# Mutating a minibinder against peptidylprolyl isomerase

Target, peptidylprolyl isomerase: MGVTKETITPGNGTNYPKPGDTVTMHYTGTLENGKKFDSSRDRNEYFVTKIGVGKVIKGWDEGVPQMSLGERAKLTITPDYGYGAAGVGNGLIPGNATLIFDVELIKIN

Starting binder: DEDFEKTFREIAKKLPKEMAEKYEKSFQYYRKRAKDSRVDRGKLSMFLFLMDNVARDLARKARENQ

Backbone model:
Amino acid sequence: MGVTKETITPGNGTNYPKPGDTVTMHYTGTLENGKKFDSSRDRNEYFVTKIGVGKVIKGWDEGVPQMSLGERAKLTITPDYGYGAAGVGNGLIPGNATLIFDVELIKIN
Amino acid sequence: DEDFEKTFREIAKKLPKEMAEKYEKSFQYYRKRAKDSRVDRGKLSMFLFLMDNVARDLARKARENQ
């Protein structure tokens, strides 16, 4: 509930991020209608963040720790785990949007 | 990490005025809530990152069109 993970490519099944870990990732984010709102892959840059500590949306903080090193997965994030009823950016992500992220976990620490 | 206002202002300078004005509404909304909510702080932090990505994408496309 809140975030659902569907594995696309398995990881090593042993190394999972812990709260406070720094993760290096690629992602592509889309709305339910298929509209892409951002992608690290389009920039050819990894995304680096601490995970599990409130630096990203709740769906990432809870979904990414379920991924093992090397895994690529689809995270489906309900609005309350995303940007809620308010959304962001006046149409960048609309209110009550389900967010879909194709995420690849490249590195832990 | 706590200087969200400075970060927002620096990114906003790189955006068209109308877009920056629309994004400021979301910034102020989440900034108020982030004081008392880790979840809203995460939304704010990731929104600022998303804003910067939009700004960088616009700059890249402008260079490609020259």

All structures and binding outcomes here come from prediction, and none has been measured.

## Lys43Ile + Phe49His

What happens when the binder's third helix takes isoleucine at 43 and histidine at 49?

Prediction: The pair is beneficial relative to the starting design. Ile43 rests against target Tyr83 as lysine did, though a backbone hydrogen bond to it is lost. His49 keeps the old ring's contact with target Phe47 and replaces packing against target Tyr27 with a hydrogen bond. Either the nonpolar branch or the polar ring could be responsible. Both carry forward into the baseline, the best design so far.

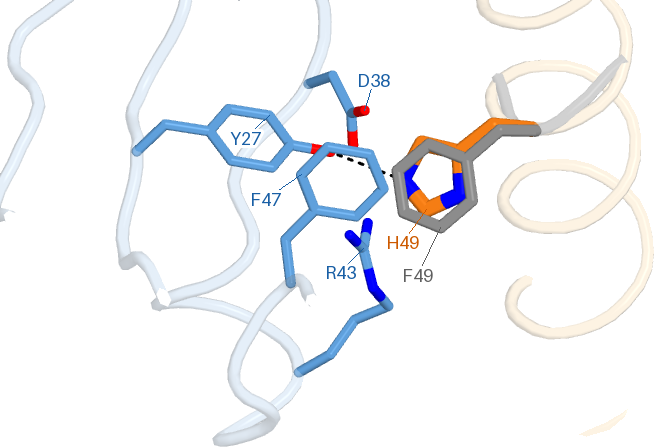
Phe49His beside target Tyr27, Asp38, Arg43 and Phe47, with the old side chain gray, the new one orange and target residues blue. These views use one predicted model apiece and draw its polar contacts as dashes; some don't hold up in repeat predictions, and the text doesn't count them.

## Lys22His

Does histidine at position 22, in the binder's second helix, make a difference?

Prediction: It is essentially neutral. Lys22 only grazes target Gly89 and Asn90, whereas histidine lies against Asn90 and hydrogen-bonds to it. A bond at the edge of the interface may do little more than replace one with water. The baseline keeps lysine.

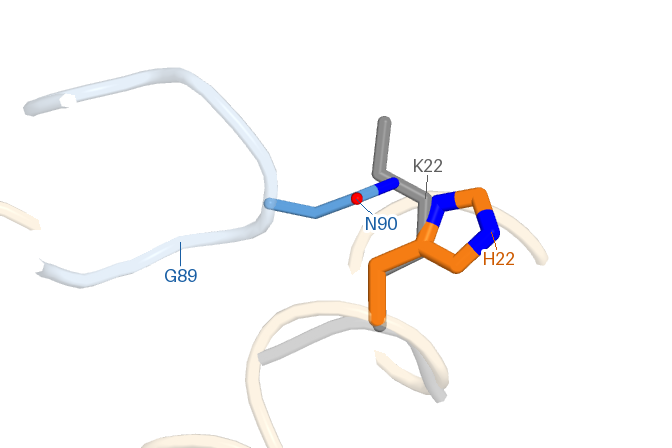
Lys22His with target Gly89 and Asn90.

## Ser26Ala + Phe47Trp

How does the binder fare with alanine at 26 in helix 2 and tryptophan at 47 in helix 3?

Prediction: This mutant is strongly deleterious. Ser26 touches target Val88 and hydrogen-bonds to the Gly89 backbone, while alanine, lacking the hydroxyl, holds no lasting contact. Trp47 keeps phenylalanine's contact with Val88 but not with Gly89, and binder Tyr30 loses its bond to the target Tyr83 backbone. Both mutations disturb the same target loop, so either could be at fault. Neither is kept.

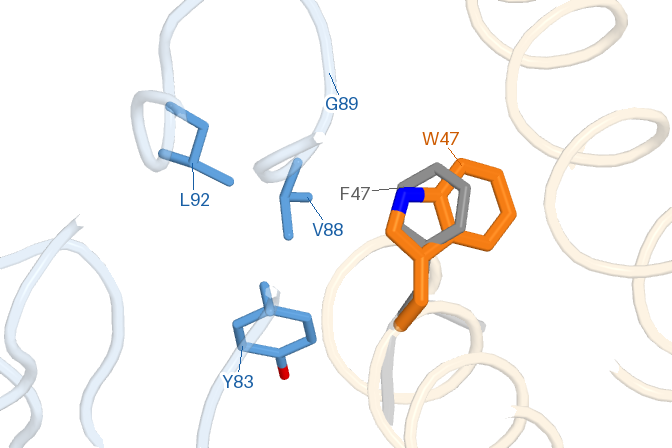
Phe47Trp among target Tyr83, Val88, Gly89 and Leu92.

## Gly42Ala + Leu50Tyr

What follows from enlarging binder residues 42 and 50 in helix 3?

Prediction: The effect is strongly deleterious, and the baseline stands. Gly42 forms a backbone-to-backbone hydrogen bond with target Gly54; alanine merely touches that residue, perhaps because its methyl group holds the chains apart. Tyr50 retains leucine's contacts with target Asp38 and Leu92 but misses Ile93, suggesting a poorer fit for the long, flat ring. The two costs cannot be separated.

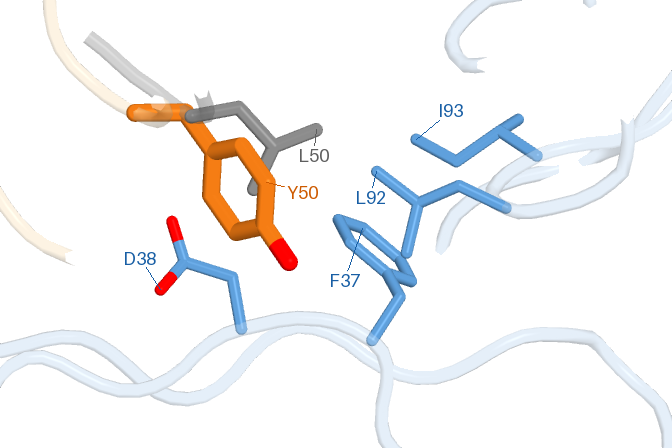
Leu50Tyr with target Phe37, Asp38, Leu92 and Ile93.

## Arg41Gln + Phe47Met

What if binder helix 3 carries glutamine at 41 and methionine at 47?

Prediction: The combination is deleterious and is dropped. Position 41 only brushes target Gly54 with either side chain. Met47 reaches target Val88 but gives up the ring's contact with Gly89, and binder Ser26 and Tyr30 slip off Val88. These changes point toward position 47, although this pair alone cannot establish that.

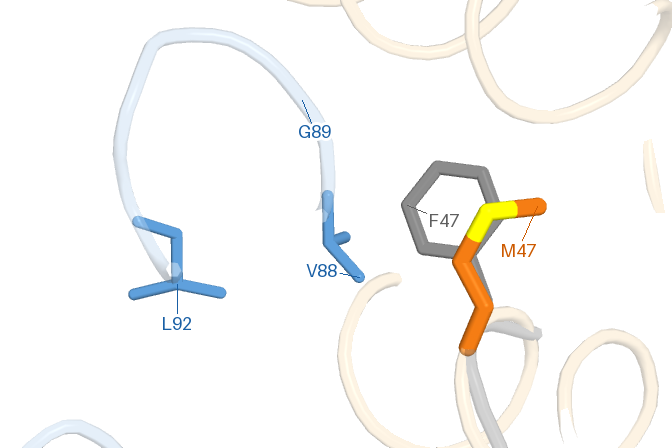
Phe47Met beside target Val88, Gly89 and Leu92.

## Ile43Met

How does methionine compare with isoleucine at binder position 43?

Prediction: Methionine is strongly deleterious. Both residues sit against target Tyr83, but in the mutant, binder Met46 trades Tyr83 for target Phe101 and binder Phe47 leaves target Gly89. Some contacts are gained, including a backbone hydrogen bond from binder Phe47 to Tyr83, so the contacts do not readily explain so large a drop. Isoleucine's stiffer, branched shape may fit better, and it stays.

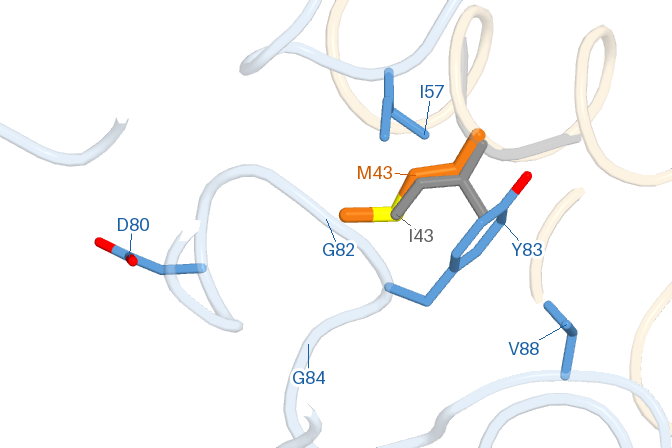
Ile43Met near target Ile57, Gly82, Tyr83 and Val88.

## Met46Gln + Phe47Leu

What do glutamine and leucine do at these neighboring positions of binder helix 3?

Prediction: Together they are strongly deleterious. Met46 occupies a hydrophobic pocket formed by target Val56, Ile57, Trp60 and Tyr83. Glutamine hydrogen-bonds to the Ile57 backbone but loses the aromatic residues. Leu47 lacks phenylalanine's contact with target Gly89, and binder Ser26 and Tyr30 again leave target Val88. Burying an amide and removing a ring may both be costly; neither mutation is retained.

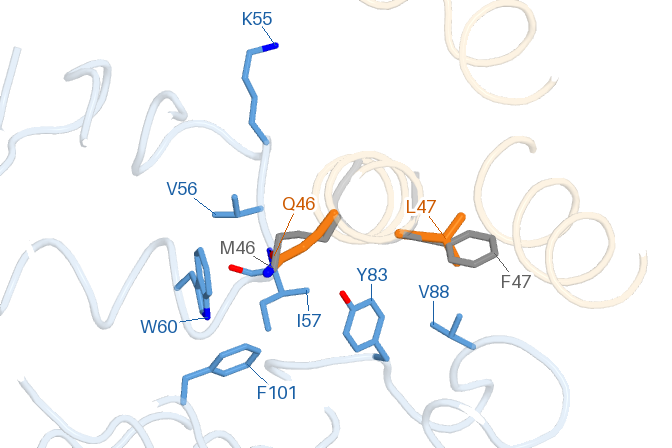
Met46Gln + Phe47Leu with target Val56, Ile57, Trp60, Tyr83 and Val88.

## Ser45Gly + Met46Leu

How does the same binder helix respond to glycine at 45 and leucine at 46?

Prediction: The result is deleterious, leaving the baseline unchanged. Leucine preserves methionine's pocket contacts and adds target Phe47, while glycine nearly abandons serine's contact with target Lys55. Glycine also tends to destabilize helices, which makes it a plausible cause, though leucine's shape may contribute.

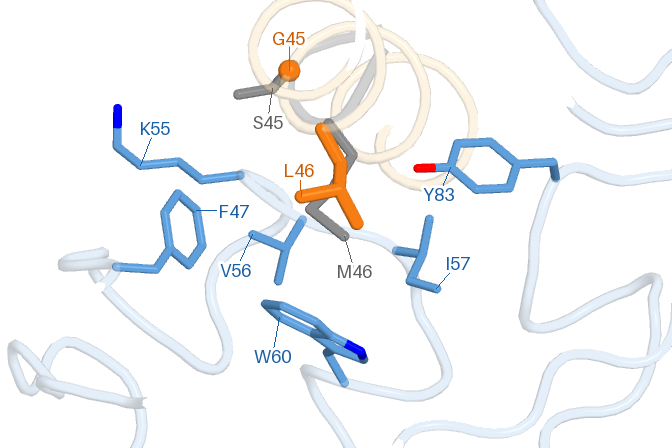
Ser45Gly + Met46Leu with target Phe47, Lys55, Val56, Ile57, Trp60 and Tyr83.

## His49Asn

What changes when asparagine replaces the binder's His49?

Prediction: The swap is about neutral. Like histidine, asparagine hydrogen-bonds to target Tyr27 and leans on target Phe47, suggesting that a polar group can serve here without a ring. New contacts elsewhere, including a salt bridge from binder Glu2 to target Lys55, bring no clear advantage. His49 remains.

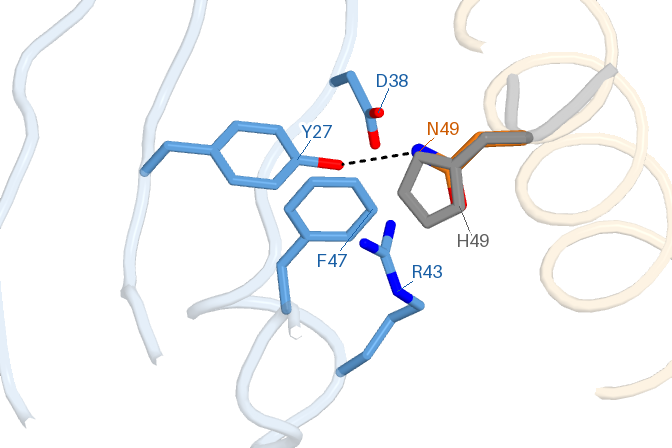
His49Asn beside target Tyr27, Asp38, Arg43 and Phe47.

## Ser45Tyr

What is the effect of tyrosine at position 45 of binder helix 3?

Prediction: Tyrosine is beneficial and joins the baseline. It contacts target Lys55, just as serine did, so no new partner explains the gain. A reasonable inference is that the broad ring covers more of the lysine's hydrocarbon stem than a small side chain can.

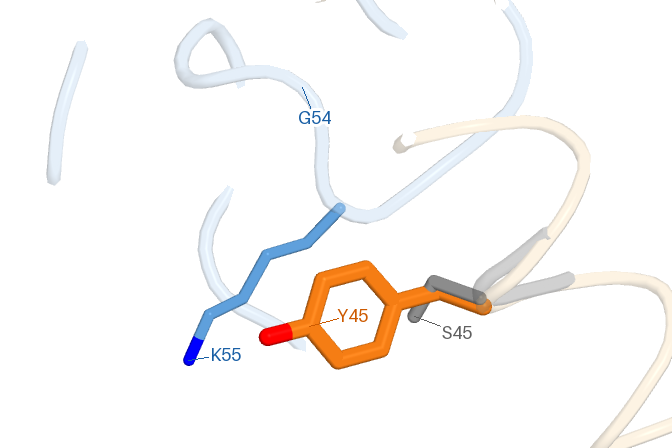
Ser45Tyr with target Gly54 and Lys55.

## Phe47Met

How does methionine at binder position 47 behave on its own?

Prediction: It is deleterious against the Tyr45 baseline. Contact with target Gly89 disappears once more, and although Met47 still meets target Val88, binder Ser26 and Tyr30 no longer do. Phenylalanine seems to seat this loop against helix 2 in a way that a flexible chain cannot, and it is retained.

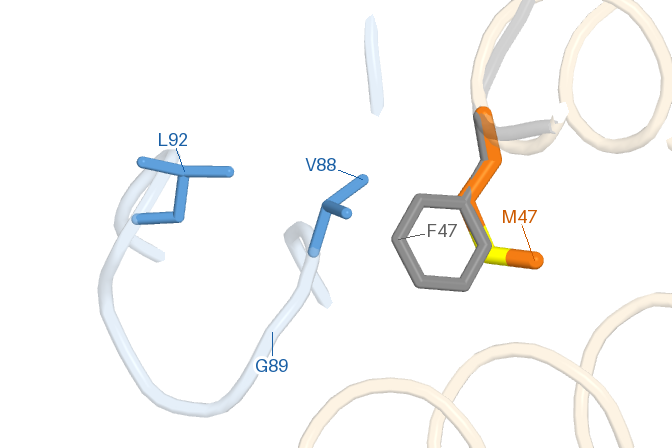
Phe47Met with target Val88, Gly89 and Leu92.

## Met46Lys

What comes of placing lysine at binder position 46?

Prediction: This mutation is deleterious. Lysine follows methionine in touching target Val56, Ile57 and Tyr83, but loses Trp60. Its charged tip gains no salt bridge, so the likely penalty is drawing a charge out of water into nonpolar surroundings. The baseline keeps Met46.

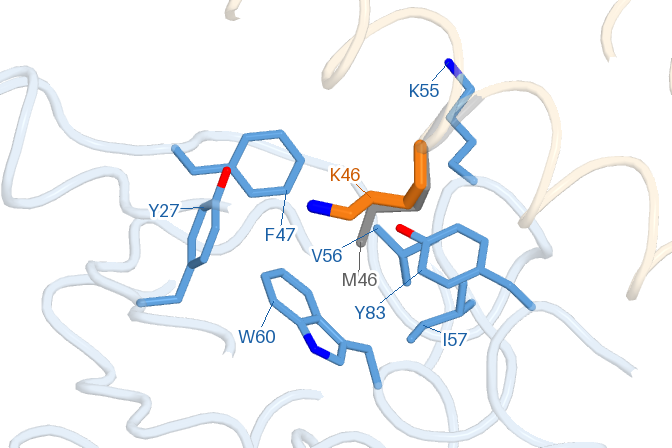
Met46Lys among target Val56, Ile57, Trp60 and Tyr83.

## Ser26Met + Leu50Ile

What if the binder has methionine at 26 and isoleucine at 50?

Prediction: The pair proves strongly deleterious and is set aside. Met26 lies against target Gly87 and Val88 but forfeits serine's hydrogen bond to Gly89. Ile50 touches target Tyr83 in place of Asp38, Leu92 and Ile93, perhaps because it branches closer to the backbone than leucine. Binder Met46 also loses target Trp60. Either mutation could drive the decline.

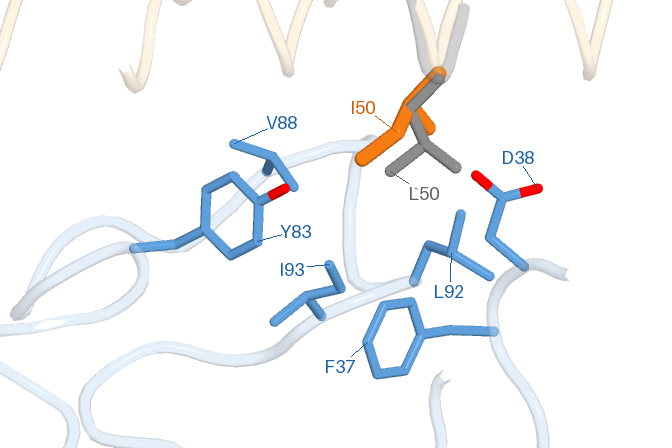
Leu50Ile near target Asp38, Tyr83, Leu92 and Ile93.

## Gly42Ile + Ile43Val

How do isoleucine at 42 and valine at 43 affect the binder?

Prediction: They are strongly deleterious and are not adopted. The baseline bonds to target Gly54 through Gly42 and meets target Tyr83 through Ile43, but the mutant cannot be placed reliably on the target, so its contacts are unknown. Bulk at 42 may block the close approach of the backbones, consistent with the Gly42Ala mutant, though neither case isolates that position.

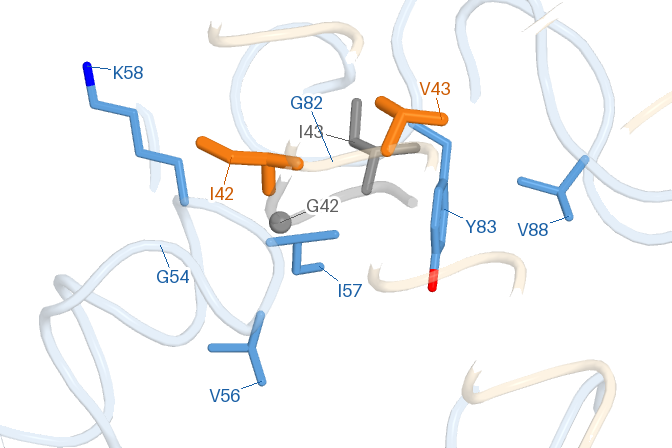
Gly42Ile + Ile43Val with target Gly54, Val56, Ile57 and Tyr83.

## Ser26Leu + Arg38Val

What happens with leucine at 26 in binder helix 2 and valine at 38 in helix 3?

Prediction: A strongly deleterious outcome leaves the baseline as it is. Leu26 still touches target Val88 but cannot make serine's hydrogen bond to Gly89, and binder Phe47 loses Gly89 too. The short valine scarcely reaches target Val53 and Gly54, where arginine lay. Losses on both sides of the interface may add up.

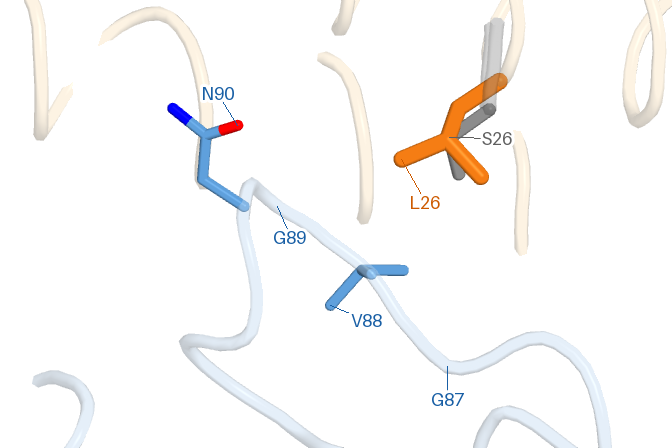
Ser26Leu beside target Gly87, Val88, Gly89 and Asn90.

## Tyr30Phe + Arg41Glu

What results from removing the hydroxyl at binder position 30 and reversing the charge at 41?

Prediction: This mutant is strongly deleterious. In the baseline, Tyr30 in helix 2 hydrogen-bonds to the target backbone at Tyr83 and Gly87, and Arg41 now does so at Val53 and Gly54. All these bonds vanish, and the Phe30 ring shifts from target Gly87 and Val88 to Tyr83 and Ala86. Neither new side chain can donate a hydrogen bond to a backbone carbonyl, which probably matters, though their shares are unknown. Both are discarded.

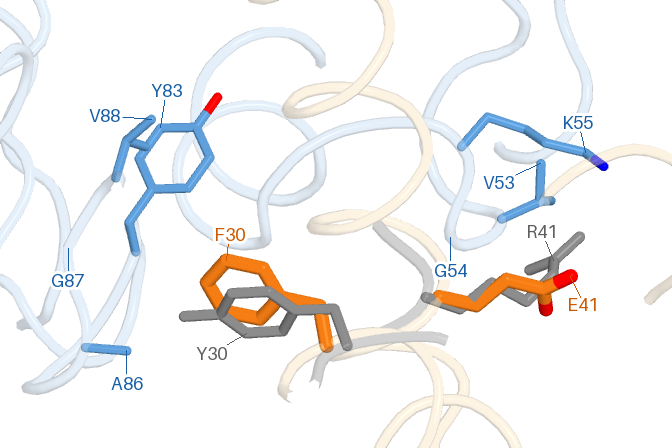
Tyr30Phe + Arg41Glu with target Val53, Gly54, Tyr83, Ala86, Gly87 and Val88.

## Tyr29Leu

How does leucine compare with tyrosine at position 29 of binder helix 2?

Prediction: The change is close to neutral. Tyrosine rests on target Ala86, which leucine only skims, and binder Tyr30 loses its packing against target Gly87. The Ala86 contact appears to contribute little. Tyr29 stays in the baseline.

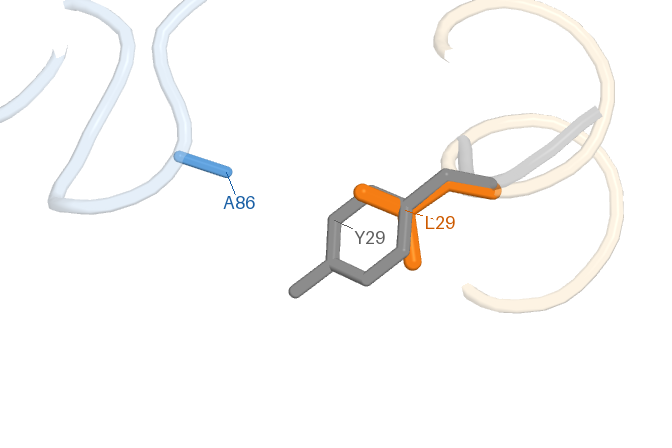
Tyr29Leu beside target Ala86.

## Lys22Leu + Ile43Val

What do leucine at 22 and valine at 43 do to the binder?

Prediction: The two are deleterious together and are not carried forward. Leu22 settles against target Asn90, which lysine hardly reached, and Val43 keeps isoleucine's contact with target Tyr83. Nearby, binder Tyr23 leaves target Leu92 and binder Ser26 leaves target Val88. The smaller valine may support that loop less well, but Leu22 could also shift it.

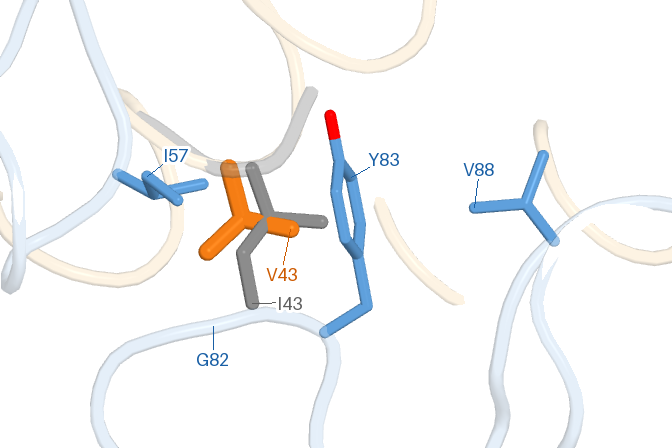
Ile43Val with target Ile57, Gly82, Tyr83 and Val88.

## Met46Ala

What if the binder's Met46 is trimmed to alanine?

Prediction: The mutation is roughly neutral. Alanine keeps contact with target Tyr83 while losing Val56, Ile57 and Trp60, so the contacts do not explain the tolerance. Set beside Met46Lys, this suggests that keeping charge out of the pocket matters more than filling it. Methionine stays.

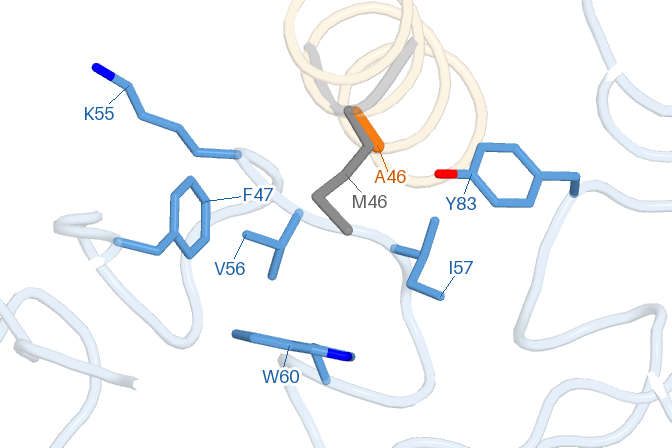
Met46Ala among target Val56, Ile57, Trp60 and Tyr83.

## What does this target want from a binder?

The best design carries Lys43Ile + Ser45Tyr + Phe49His and is predicted to bind far better than the starting design, with a confidently modelled interface.

Final binder: DEDFEKTFREIAKKLPKEMAEKYEKSFQYYRKRAKDSRVDRGILYMFLHLMDNVARDLARKARENQ

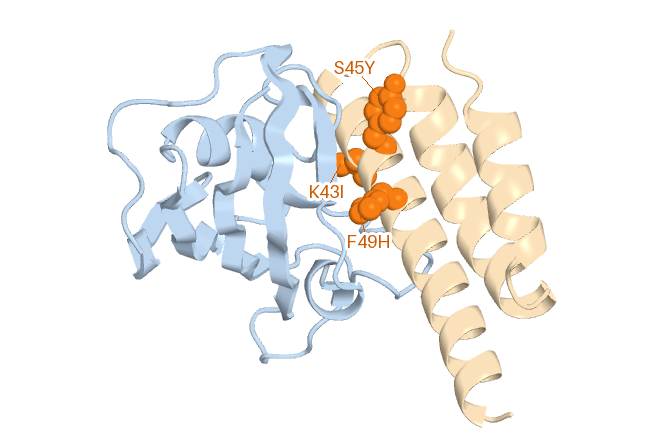
The whole final complex, with the target pale blue, the binder pale orange and the side chains changed by Lys43Ile + Ser45Tyr + Phe49His as orange spheres.

The predictions favor a close fit to the target from Tyr83 to Ile93. On the binder, that means isoleucine at 43, phenylalanine at 47 and leucine at 50, with the Ser26 and Tyr30 hydroxyls bonding to the target backbone. Against target Val53 to Lys55, they favor long arginines at binder positions 38 and 41, glycine at 42 and tyrosine at 45. Support for positions 26, 30, 38, 41, 42 and 50 comes only from paired mutations and is less certain. At binder position 49, either histidine or asparagine supplies a hydrogen bond to target Tyr27.

Binder positions 22 and 29 appear more forgiving, and 46 accepts methionine or alanine. The predictions argue against lysine at 46 and methionine at 43 or 47 and, more tentatively, against adding bulk at 42 or removing the side chains that hydrogen-bond to the target's backbone.